Q: The target is a relaxase/mobilization nuclease domain-containing protein from Haloarculaceae.

Target sequence: MILKTDFQRSGAGDLLKYIRRDRETDRQKVPLRNRTGRALPEEQIEQFVKKSERFGFQRHFIVSPHPDAQFSPQAVGENTREFMEDAFGQQPTTDYVYAVHEDSEIVHSHVAATGTEPELQMARDDLERLRDRAREVFREPDRLKERAPERASAITADAAHDQTRDSDLAETTDSDSTVVEESEREVTPDRDFDRGGGR

Starting minibinder: SLEEFKRFVQSEIDRYDPGEEGNFRIRLYLRYKSNGQWIESEIEVEAYSKKSLKRMSDFFLDESGIEEVDYAYLKQI

A: All structures and binding effects here come from computation rather than measurement.

Q: Does binding survive the binder change E46N intact?

A: No, it is predicted to weaken greatly. E46, on the binder's second strand, pairs its backbone with target M1 and forms a salt bridge with target R135. With asparagine, the binder has no reliable placement. The shorter, neutral side chain cannot keep that bridge, which may contribute.

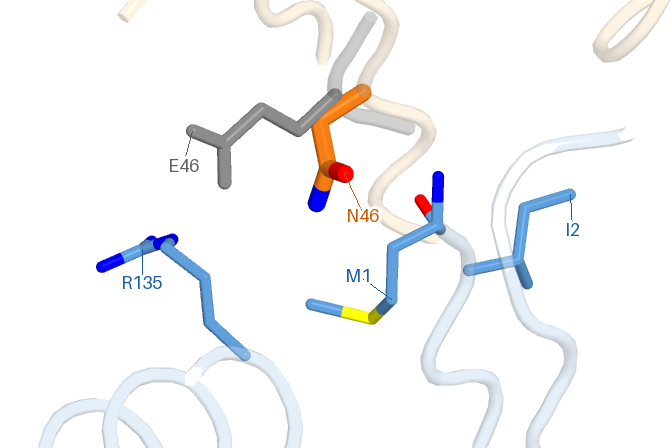
E46N, with the old side chain in gray, the new one in orange, and target M1, I2 and R135 in blue. Each close-up shows one of several predicted models, with close polar atoms joined by dashes; the description keeps to bonds found in a majority of the models.

Q: Is R55P likely to make the binder stickier toward the target?

A: No, the prediction is less sticky. R55, on the binder's second helix, forms salt bridges with target D68 and E105. Proline removes the charge and tends to break helices, and either could explain why the variant's position is uncertain.

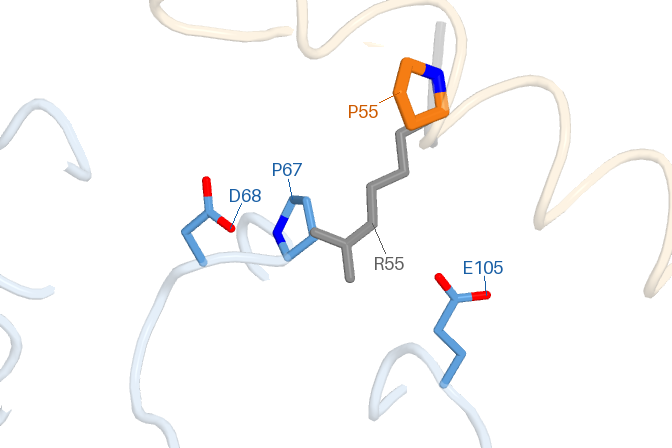
R55P beside target P67, D68 and E105.

Q: Assuming the E40R variant were built, would it beat the incumbent at binding?

A: Most likely, yes, by a wide predicted margin, and it becomes the incumbent. On the second strand, the old glutamate only grazes target D6 and R195, while arginine brushes target D6, L169, D174 and D176. A positive charge plausibly suits those acidic neighbors better. The binder also shifts: its R27 rests against target R131, and its S41 and Y48 gain hydrogen bonds to the target's T5 backbone and E140, respectively.

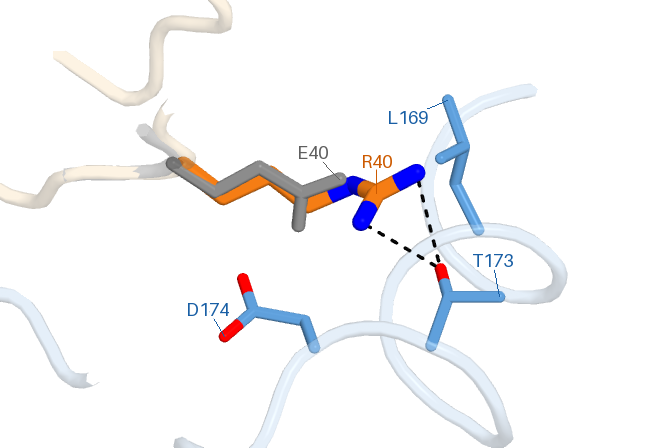
E40R with target L169, T173 and D174.

Q: Does binding hold up under F59R?

A: No, modelled binding drops sharply. F59, on the second helix, lies against target S104, E105, I106 and H108. With arginine, no dependable complex emerges, suggesting that this patch wants a nonpolar ring despite the nearby acid.

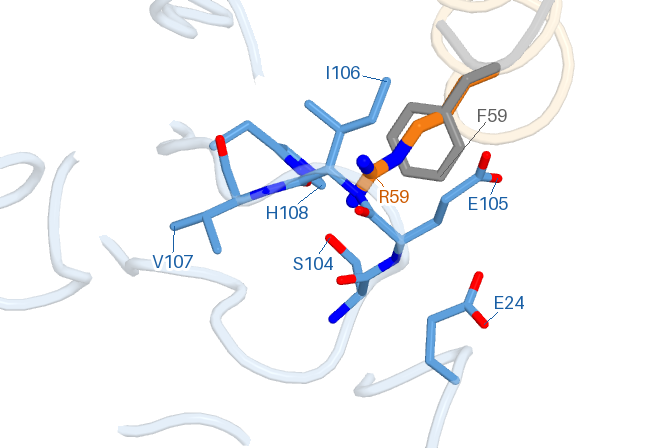
F59R among target E24, S104, E105, I106 and H108.

Q: Is R15W/F59K likely to make the binder stickier?

A: No, it is expected to be far less sticky, with no clear docking position. Binder R15, on the first helix, has no stable contact to lose, whereas lysine removes the same ring as in the previous step. That points to F59K, though this pair does not isolate it.

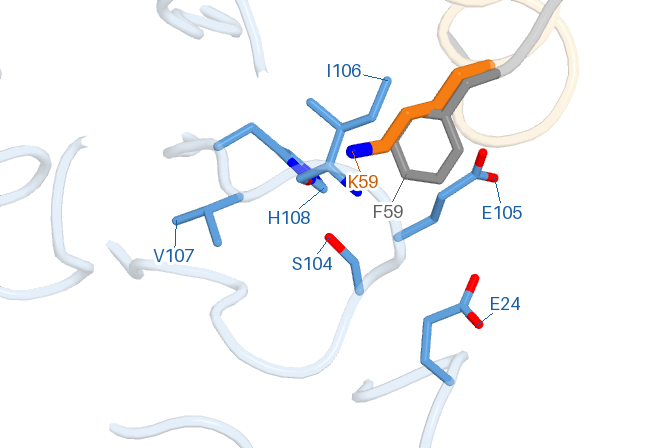
F59K among target E24, S104, E105, I106 and H108.

Q: If R55I/K75Y were built, would it outdo the incumbent?

A: Probably not; it is predicted to fall far short. Binder R55 leans on target P67 and bridges to target E105, and isoleucine keeps neither contact. On the third strand, K75 touches target E184, while tyrosine merely skims target S153. As the binder moves, its F59 loses target E105 and its F60 loses target I106. The lost bridge fits the R55P result, but either change could be responsible.

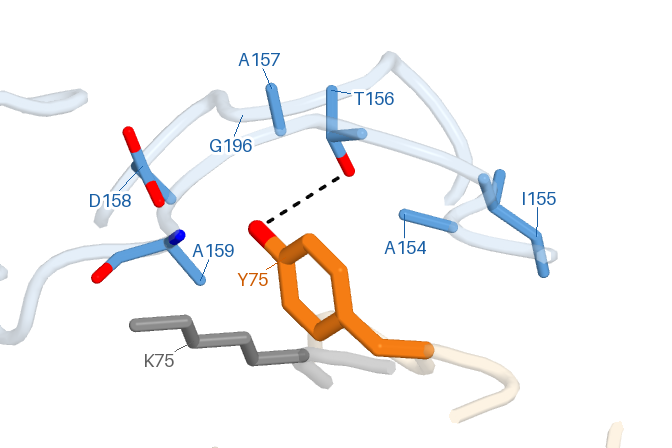
K75Y near target A154 through A159 and G196.

Q: Does binding survive D17F/F60V intact?

A: Yes, and it is predicted to improve, so both changes join the incumbent. Binder loop position 17 makes no lasting contact with either side chain in this step. On the second helix, F60 touches target I2, I62, S64, I106 and H108, whereas valine sits against target I2 and K4. The binder resettles, with its S41 gaining packing against target K4 and trading a hydrogen bond to target T5 for one to D6. Binder E42 loses its bridge to target R124, but binder R27 escapes that residue's like charge. A smaller nonpolar side chain may seat the binder better, though neither change can take the credit alone.

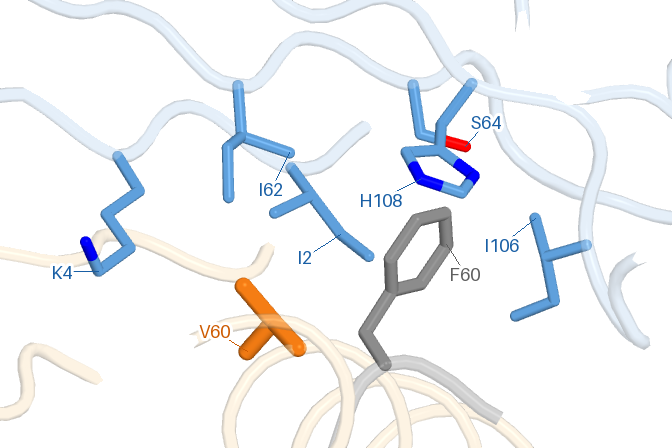
F60V with target I2, K4, I62, S64, I106 and H108.

Q: Is E4Q/E42R likely to give a stickier binder?

A: No, predicted binding is about unchanged, and the incumbent stays. Binder position 4, on the first helix, has no regular partner before or after. On the second strand, arginine keeps E42's backbone pairing with target T5 and adds packing against target L127. It bridges to target E128 instead of R131, which now presents a like charge. These gains and losses may cancel.

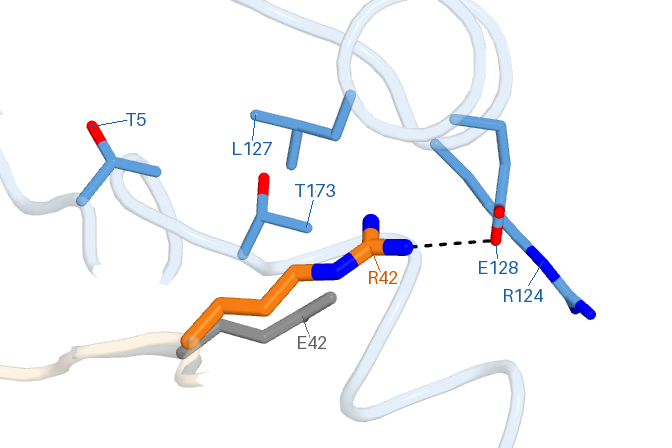
E42R beside target T5, R124, L127 and E128.

Q: Assuming I77V were built, would it beat the incumbent?

A: Most likely, yes; computed binding improves, and the change is kept. Neither isoleucine nor the smaller valine at the binder's C-terminus holds a target contact. The binder shifts and its Y48 loses packing against target E140, so the contacts do not explain the gain.

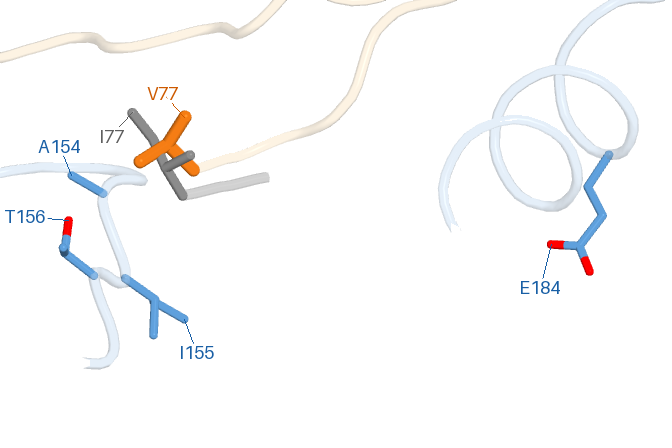
I77V with target A154, I155, T156 and E184.

Q: Does binding come through E4D/E42D intact?

A: Yes, intact in the model, though no better, so the incumbent stands. Binder position 4 again makes no steady contact. Aspartate at 42 keeps the backbone bond to target T5 and the bridge to target R131, and touches target L127. A shorter acid apparently serves as well.

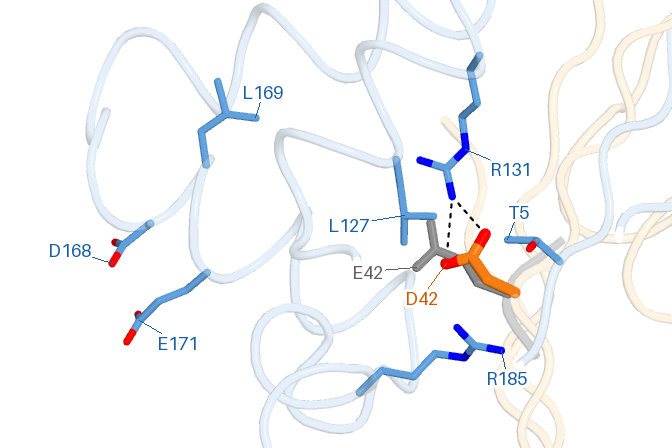
E42D beside target T5, L127 and R131.

Q: Is E42N/Y73K likely to make the binder stickier?

A: No, it is predicted to be much less sticky, and cannot be placed with confidence. Asparagine gives up binder E42's bridge to target R131, but arginine is tolerated there, so losing the acid is an insufficient explanation. Binder Y73, on the third strand, hardly reaches target E182, though it might support the binder's own fold. The cause remains unresolved.

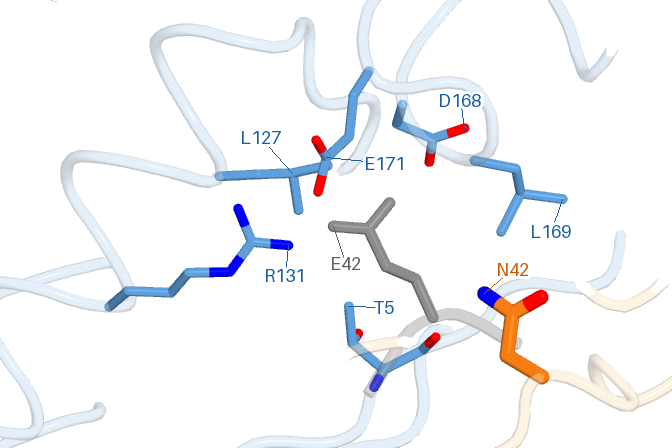
E42N beside target T5, L127 and R131.

Q: Would a V69Q/D70R variant bind better than the incumbent?

A: Probably not; it is expected to fall well behind, with no trustworthy bound arrangement. Neither of these third-strand residues engages the target consistently in the incumbent, so contacts offer no explanation. Replacing a strand-favoring valine while reversing the adjacent charge might disturb the fold.

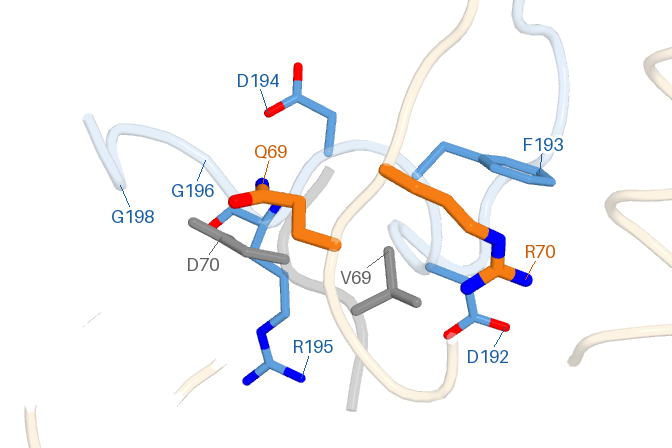
V69Q/D70R with target D192 through G196 and G198.

Q: Does binding survive E68D?

A: Yes, predicted binding is about the same, and the change is not kept. Binder E68, on the third strand, has no persistent partner, and aspartate only grazes target R199. That fits a conservative swap at the periphery.

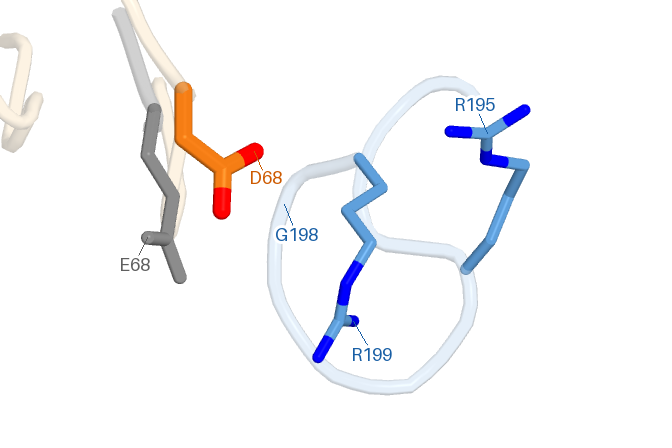
E68D near target R195, G198 and R199.

Q: Is Y48W likely to add stickiness?

A: No, it is likely unchanged by prediction, and the incumbent keeps tyrosine. In a binder loop, Y48 lies against target H66, L144 and K145 and hydrogen-bonds to target E140. Tryptophan instead covers target H66, D68, A69 and E140, with a backbone hydrogen bond to H66. The two aromatics seem to offer comparable fits.

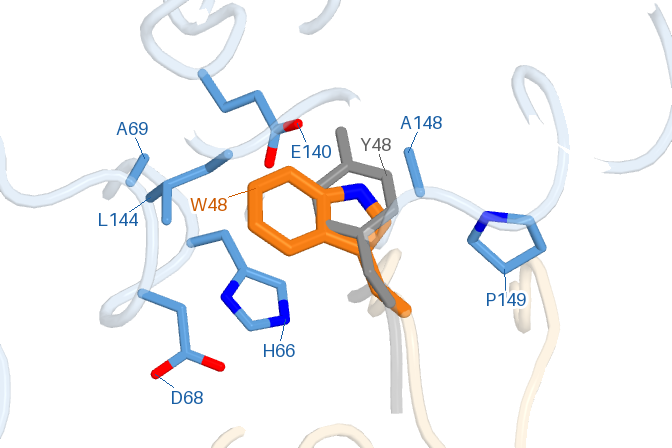
Y48W among target H66, D68, A69, E140 and L144.

Q: Assuming S52R/Q76M were built, would it beat the incumbent?

A: Probably not; its computed binding falls short. On the second helix, S52 lightly touches target H66 and D68, while arginine forms a salt bridge with D68. Binder position 76 has no stable contact either way. Binder E46 gains packing against target R135, but binder Y48 loses its hydrogen bond to target E140 and its contact with target L144. The new bridge may cost more than it brings, although Q76M could also matter.

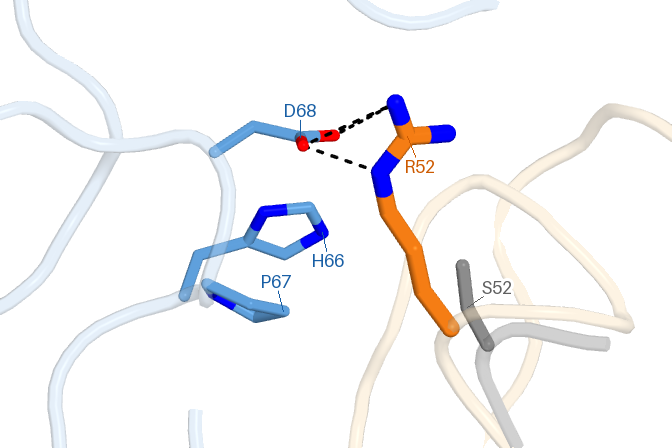
S52R beside target H66, P67 and D68.

Q: Which design ranks highest overall?

A: The one carrying D17F/E40R/F60V/I77V, which is predicted to bind far better than the start, with a confidently modelled interface.

Its sequence: SLEEFKRFVQSEIDRYFPGEEGNFRIRLYLRYKSNGQWIRSEIEVEAYSKKSLKRMSDFVLDESGIEEVDYAYLKQV

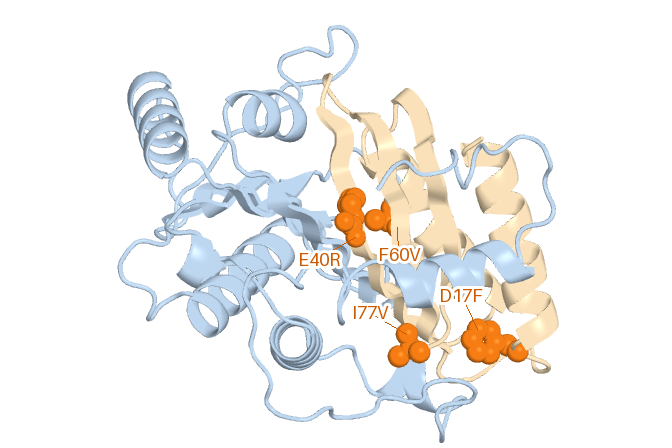
The whole final complex, with the target pale blue, the binder pale orange, and the side chains of D17F/E40R/F60V/I77V as orange spheres.

Q: What does this target want from a binder?

A: The predictions favor a strand that pairs with the target's first strand, joining binder E42, E44 and E46 to target T5, L3 and M1 through the backbone. Acids suit binder position 44, which bridges to target R131 and R135, and position 46. Position 42 also accepts aspartate or arginine, and position 40 prefers arginine to glutamate.

They also favor nonpolar side chains at binder 43, 45, 56 and 60 around target I2 and K4, with valine sufficient at 60, at least alongside D17F. The binder does best with phenylalanine at 59 against target I106 and H108, arginine at 55 facing target E105, and an aromatic at 48.

They argue against a positive charge at binder 59, proline at 55 and asparagine at 46. Paired changes also advise caution at 52 and along the third strand, where sparse target contact does not make a residue safe to replace.